Designing a minibinder against a HIT domain protein

How can a small protein cover hydrophobic side chains while satisfying the charged and polar groups beside them? That is the problem at this site on a HIT domain-containing protein from Stenotrophomonas chelatiphaga, where valine, leucine and phenylalanine lie among acidic residues and histidines.

Target sequence: MPHCVVCAITSGQLEAHVVFENRHIVCFLDHMPINEGHILLCPREHLADITDLPDGLLAELMLAAKALANKLQGCLKCDGVSLLQNNGRFNELGHFHLHLFPRFQDDGFSWVSRGSRLAGREALARVDDLLRNAGD

Starting binder, 73 residues: DIKFPFKLYLRFSAEPHLEKILKEEFGVEDEEEIKELIREFALEMIEKYGDRIMTAKEAKEFAKKEGRKFFGQ

Backbone model:
């Protein structure tokens, strides 16, 4: 197991502001949040990507996210809640963590891209074909 | 013991310990001042030492040592 702050938290070696936990899941605050109230929901088991999670554990994480989202809205009176989960090289912790954070009007968070543009019809059909014909 | 980058200690765990130092050793009581001092400290530490790999114990002691230096300026 490589260097993993989440494992240090789940093993009790590192203290965190845990807002919910059970036998399979630990949810704790980010101190450098996108907005105050930003939570990371993690499995206790060291699993990296969403595709590595057993279906039941993934469902538990999403149910916990639903419950915590309701709690955030009630406690912080936010305008909404956003969820984000990165996989592969974009998972900076190397341990699955679902971001859950409150949103406010003009809070500065947005998708940053090269601007809005329509995908070409052939490109859309190509991806559609690839996905429909992949082993599934 | 499990190791991880120091920046992640600062991101997830350091605040209560730094707040305690500010209150008890430096007499800072204003909550907004405490929050700003910790933020300034964390940003400098991330830039200088954020990628340094440590155990939780090492990170805690290093942050306290550097915190005392930073807050004592």
């Amino acid at each position: 197991m490589p260097h993993c702050v989440v494992c240090a938290i789940t093993s009790g070696q590192l203290e965190a502001h845990v807002v919910f936990e059970n036998r399979h899941i630990v949810c704790f605050l980010d101190h450098m949040p996108i907005n105050e109230g930003h939570i990371l929901l993690c499995p206790r088991e060291h699993l990296a990507d969403i595709t590595d999670l057993p279906d039941g554990l993934l469902a538990e994480l999403m149910l916990a996210a639903k419950a915590l989202a309701n709690k955030l809205q009630g406690c912080l009176k936010c305008d909404g809640v956003s969820l984000l989960q990165n996989n592969g090289r974009f998972n900076e912790l190397g341990h699955f963590h679902l971001h859950l954070f409150p949103r406010f009007q003009d809070d500065g968070f947005s998708w940053v891209s090269r601007g809005s543009r329509l995908a070409g019809r052939e490109a859309l059909a190509r991806v559609d074909d690839l996905l429909r014909n992949a082993g599934d | 013991d499990i190791k991880f980058p120091f920046k992640l200690y600062l991101r997830f765990s350091a605040e209560p310990h730094l707040e305690k130092i500010l209150k008890e050793e430096f007499g800072v009581e204003d909550e907004e001042e405490i929050k700003e001092l910790i933020r300034e400290f964390a940003l400098e530490m991330i830039e200088k030492y954020g990628d340094r790999i440590m155990t939780a114990k090492e990170a805690k002691e290093f942050a306290k040592k550097e915190g005392r230096k930073f807050f004592g300026q």

Every effect reported here rests on how a predicted interface is rated, so structures and outcomes alike are computed, not measured. Each design is compared with the parent sequence, the best one so far.

Q: What happens with K3E/L10H, in the binder's opening loop and first helix?

A: The modelled interface improves, and both edits are carried forward. Glu3 keeps the backbone hydrogen bond that Lys3 makes with target Cys4. His10 grazes target His31 and Met32, where Leu10 has no lasting contact, and binder Phe12 gains packing against target Ile9. Either edit could be responsible.

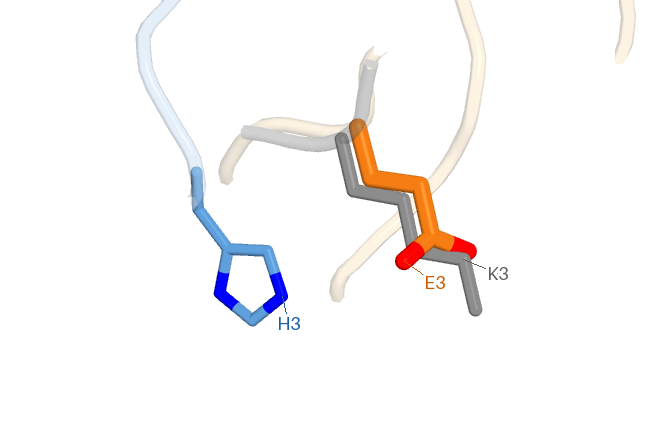
K3E beside target His3, with the old side chain gray, the new one orange and the target blue. The close-ups each come from a single predicted structure, whose polar contacts are dashed; the description keeps to bonds found in a majority of the models.

Q: How does Y9F/F12Y, in the first helix, fare?

A: It underperforms badly in silico. In the parent sequence, binder Tyr9 rests on target Leu14, while Phe12 nestles among target Val5, Ile9, Phe28, Asp30 and Leu40. The variant cannot be placed reliably. A hydroxyl may suit that mostly hydrophobic pocket poorly, though removing the one on Tyr9 could also matter.

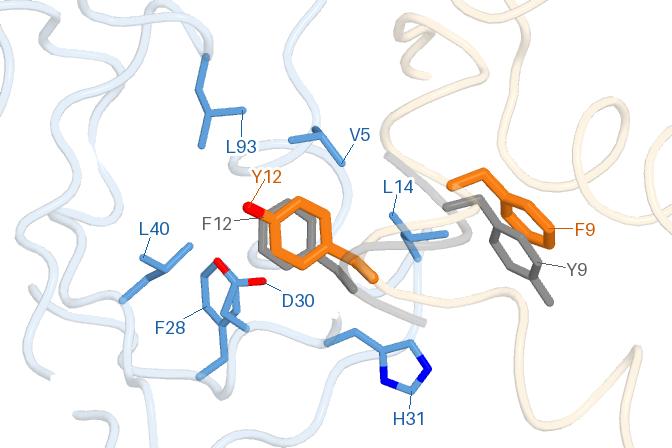
Y9F/F12Y among target residues including Val5, Leu14, Phe28 and Leu40.

Q: What does F4R do in the opening loop?

A: The predicted effect is strongly negative. Binder Phe4 covers target Val5, Ala8 and Leu14, and with arginine no dependable binding arrangement emerges. This nonpolar patch probably offers a charged group nothing in return for the water it must shed.

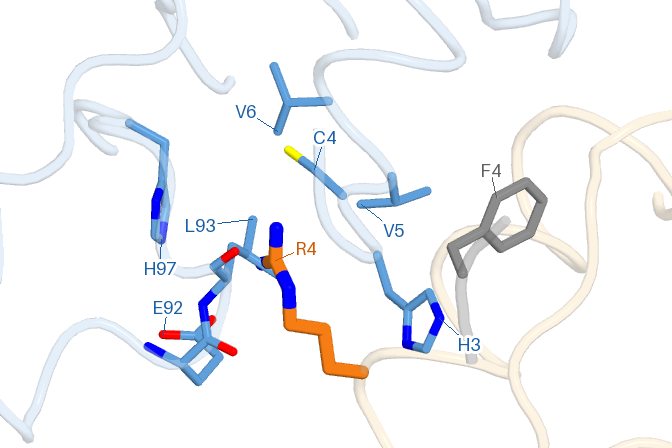
F4R overlaid on the parent's pose, near target Cys4, Val5, Glu92 and Leu93.

Q: What follows from R11K/F12Y/S13Y, at consecutive positions in the first helix?

A: This design is expected to be a much weaker binder, and its placement is uncertain. The edits alter Arg11, which forms salt bridges with target Asp30 and Glu92, the pocket residue Phe12, and Ser13, which hydrogen-bonds to the backbone of target Glu15. F12Y is again a suspect, but it is not isolated.

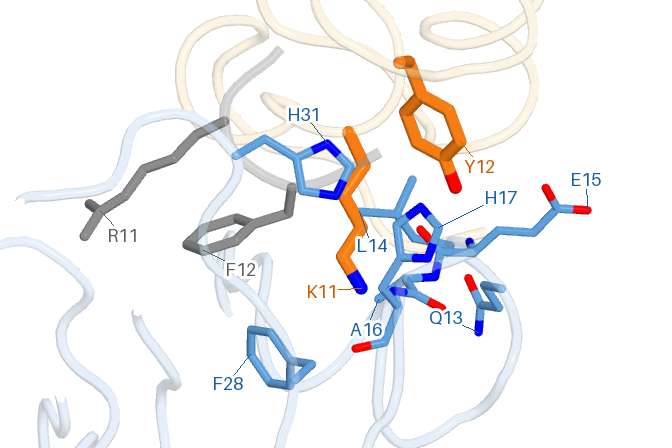
R11K/F12Y overlaid on the parent's pose, near target Leu14, Glu15, Phe28 and His31.

Q: What about R11Y/A42M, spanning the first and second helices?

A: The modelled interface deteriorates sharply. Tyr11 still lies against target Met32 but loses arginine's salt bridges, a likely cost beside acidic residues. Met42 lacks even the faint contact Ala42 has with target Met32. Binder Phe12 also loses its packing on target Asp30, and binder Ile46 leaves target Met32.

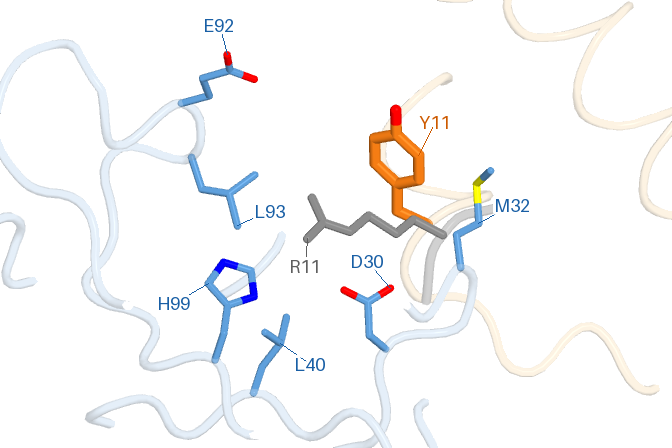
R11Y with target residues including Asp30, Met32 and Glu92.

Q: How does E3Y/L8F/S13G, in the opening loop and first helix, compare?

A: It is predicted to destabilize the complex. Tyr3 adds packing on target His3, and Phe8 reaches target Glu92 as well as leucine's partners, Val5 and Leu93. Gly13, however, gives up serine's hydrogen bond and most of its contact with target Leu14. That loss, or glycine's flexibility within a helix, may outweigh the gains.

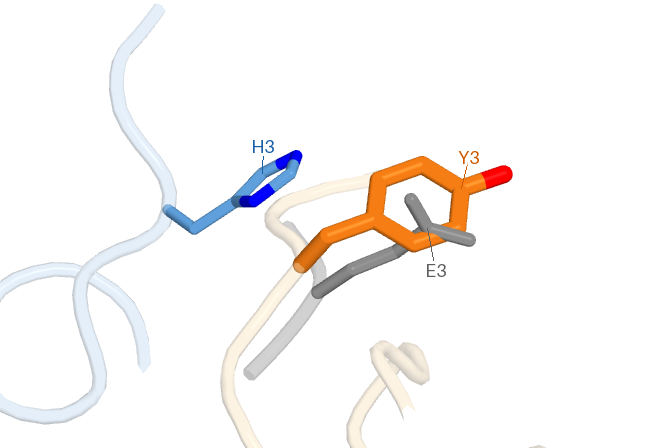
E3Y beside target His3.

Q: What comes of F4L/F12Q, which replaces a loop ring and a helix ring?

A: A much weaker binder is predicted, with no trustworthy pose. Leucine offers less surface than Phe4 to target Val5, Ala8 and Leu14, and glutamine brings a polar amide to the position that fills the pocket. Both are plausible causes.

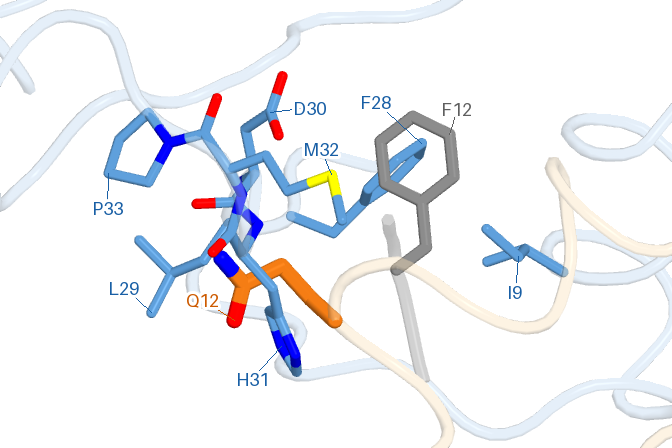
F12Q overlaid on the parent's pose, near target Ile9, Phe28, Asp30 and His31.

Q: What is the effect of K65R, in the third helix?

A: The predicted effect is positive, and Arg65 joins the parent sequence. Neither lysine nor arginine here makes steady contact with the target, so the contacts do not explain the gain.

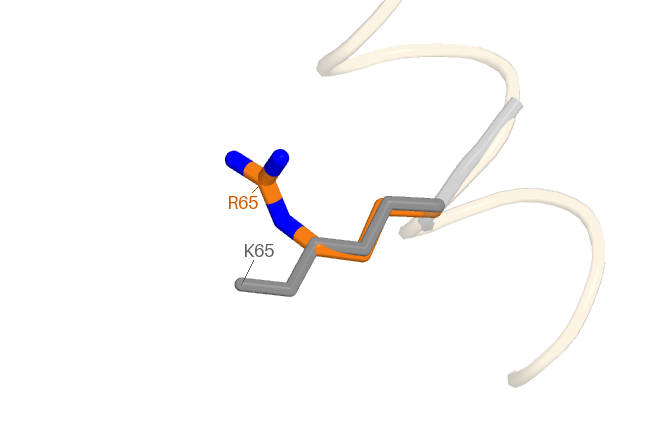
K65R, with no target residue near enough to draw.

Q: What happens when E15K reverses a charge in the binder's first helix?

A: The modelled interface is essentially unchanged in quality, and the edit is not kept. Binder Glu15 hydrogen-bonds to target His31, whereas Lys15 leans against it. Binder Phe12 gains a backbone hydrogen bond to that histidine, while binder Arg11 loses contact with target Met32. These exchanges may cancel out.

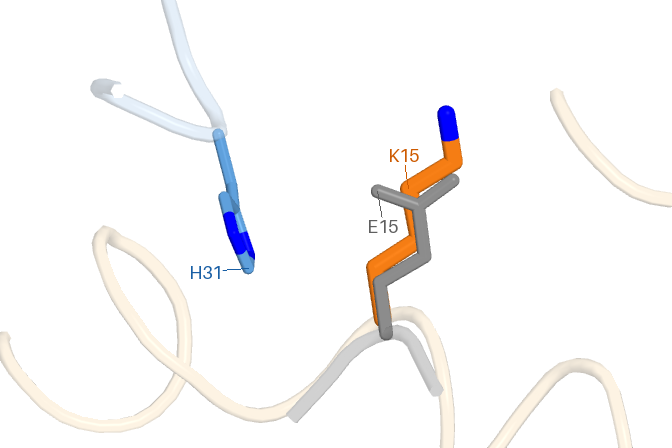
Binder edit E15K beside target His31.

Q: How does L43I, in the second helix, turn out?

A: In silico it underperforms by a wide margin. Binder Leu43 only brushes target Met32, yet the variant has no reliable placement. So slight a contact explains little. Isoleucine branches closer to the backbone and might disturb the binder's own packing.

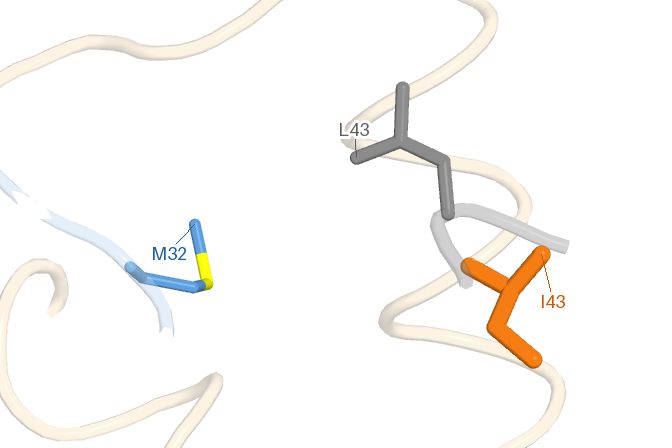
L43I beside target Met32.

Q: What does L8Y/E15R/K64E do, across the first and third helices?

A: It is predicted to stabilize the complex, and all three edits enter the parent sequence. Tyr8 presents a broader side chain to leucine's partners, target Val5 and Leu93. Arg15 trades glutamate's hydrogen bond with target His31 for packing, binder position 64 still has no steady target partner, and binder Arg11 loses contact with target Met32. Since a similar trade with Lys15 is neutral, Tyr8 is a tempting explanation, but no design separates these edits.

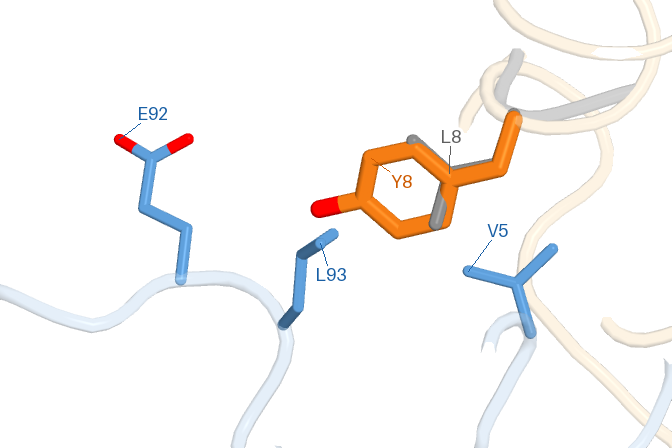
L8Y with target Val5, Glu92 and Leu93.

Q: What results from E3D, which shortens an acidic side chain in the opening loop?

A: The modelled interface deteriorates greatly. Binder Glu3 pairs its backbone with those of target His3 and Cys4, while the Asp3 design cannot be positioned with confidence. Aspartate has different backbone preferences, which may upset this pairing even though the charge is the same.

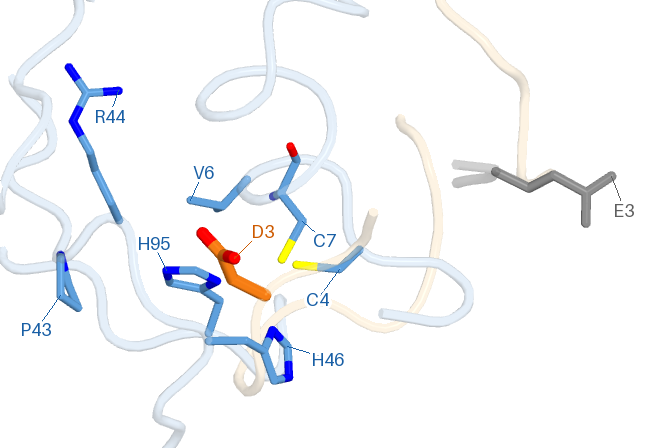
E3D overlaid on the parent's pose, near target Cys4, Val6, Cys7 and Arg44.

Q: And A56S, in the third helix?

A: The predicted effect is large and negative. Binder Ala56 sets its methyl group against target Leu14, whereas Ser56 holds no consistent target contact. A hydroxyl is probably a poor match for that hydrophobic spot.

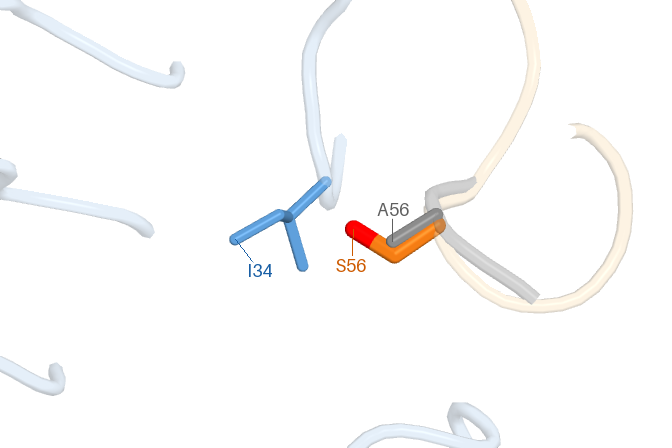
A56S near target Ile34, with the old binder overlaid on the new pose.

Q: How does P16W, in the first helix, perform?

A: It is expected to bind far more weakly. Binder Pro16 scarcely meets target His31, while Trp16 spreads over target Glu15, Ala16, His17 and His31. The added contacts do not explain the result, although the bulky ring might shield polar groups from water or strain the fit nearby.

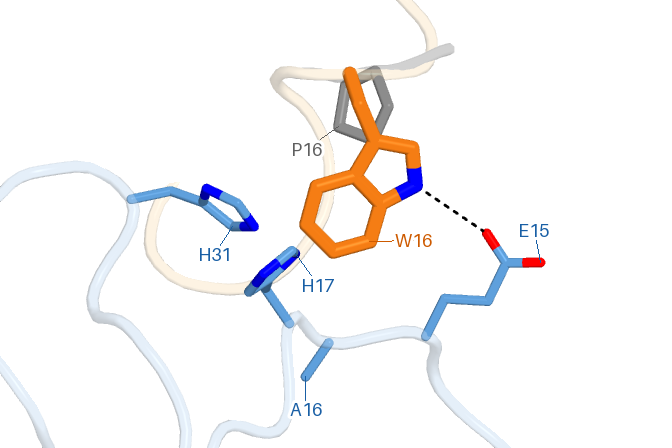
P16W with target Glu15, Ala16, His17 and His31.

Q: What happens with R11Y/A56G, in the first and third helices?

A: The pair is predicted to destabilize the complex severely. Tyr11 keeps the backbone hydrogen bond to target His31 and touches Met32, but forfeits arginine's salt bridge with target Asp30. Without alanine's methyl group, Gly56 only skims target Gln13 and Leu14. Either loss could contribute.

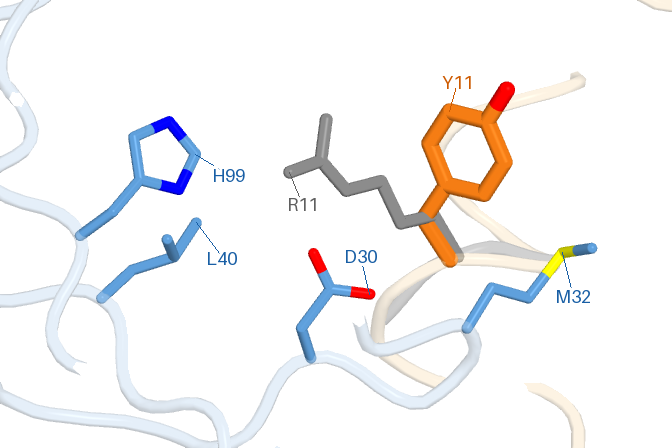
R11Y with target Asp30, Met32, Leu40 and His99.

Q: How does F4I/F12H/R15M, in the opening loop and first helix, fare?

A: It heavily underperforms the parent sequence in silico, and no convincing pose is found. The edits replace Phe4 on its nonpolar patch, Phe12 in its pocket and Arg15 against target His31. Losing both phenyl rings seems the likeliest cause, though the effects cannot be separated.

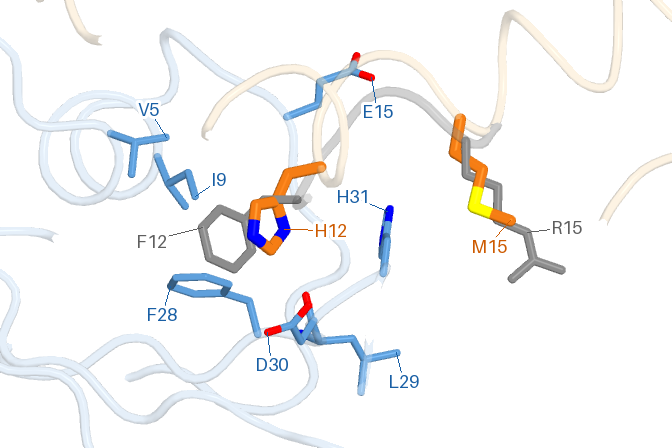
F12H/R15M overlaid on the parent's pose, near target Val5, Ile9, Phe28 and His31.

The best design overall carries K3E/L8Y/L10H/E15R/K64E/K65R. Its interface is modelled with confidence, and it is expected to be a much stronger binder than the starting design.

Final sequence: DIEFPFKYYHRFSARPHLEKILKEEFGVEDEEEIKELIREFALEMIEKYGDRIMTAKEAKEFAEREGRKFFGQ

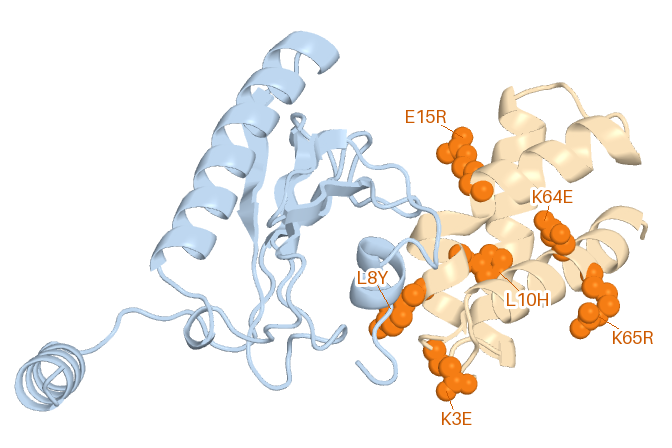
The final complex, with the target pale blue, the binder pale orange and side chains that differ from the start as orange spheres.

The predictions favor a binder with a hydrophobic center: Phe4 over target Val5, Ala8 and Leu14, and Phe12 in the pocket lined by target Val5, Ile9, Phe28, Leu40 and Leu93. Beside these, Tyr8 covers target Val5 and Leu93, and the small, nonpolar Ala56 meets target Leu14. For polar contacts, they favor Arg11 paired with target Asp30, Ser13 bonded to the backbone of target Glu15, and Glu3 lying backbone to backbone with target His3 and Cys4. The evidence for binder positions 8, 11, 12 and 13 comes only from combined edits.

On the binder, the predictions argue against arginine at position 4, serine at 56, tryptophan at 16 and, less directly, more polar replacements for Phe12 or the loss of Arg11. They also favor leaving Glu3 and Leu43 as they are, since even their close relatives aspartate and isoleucine carry a large predicted cost.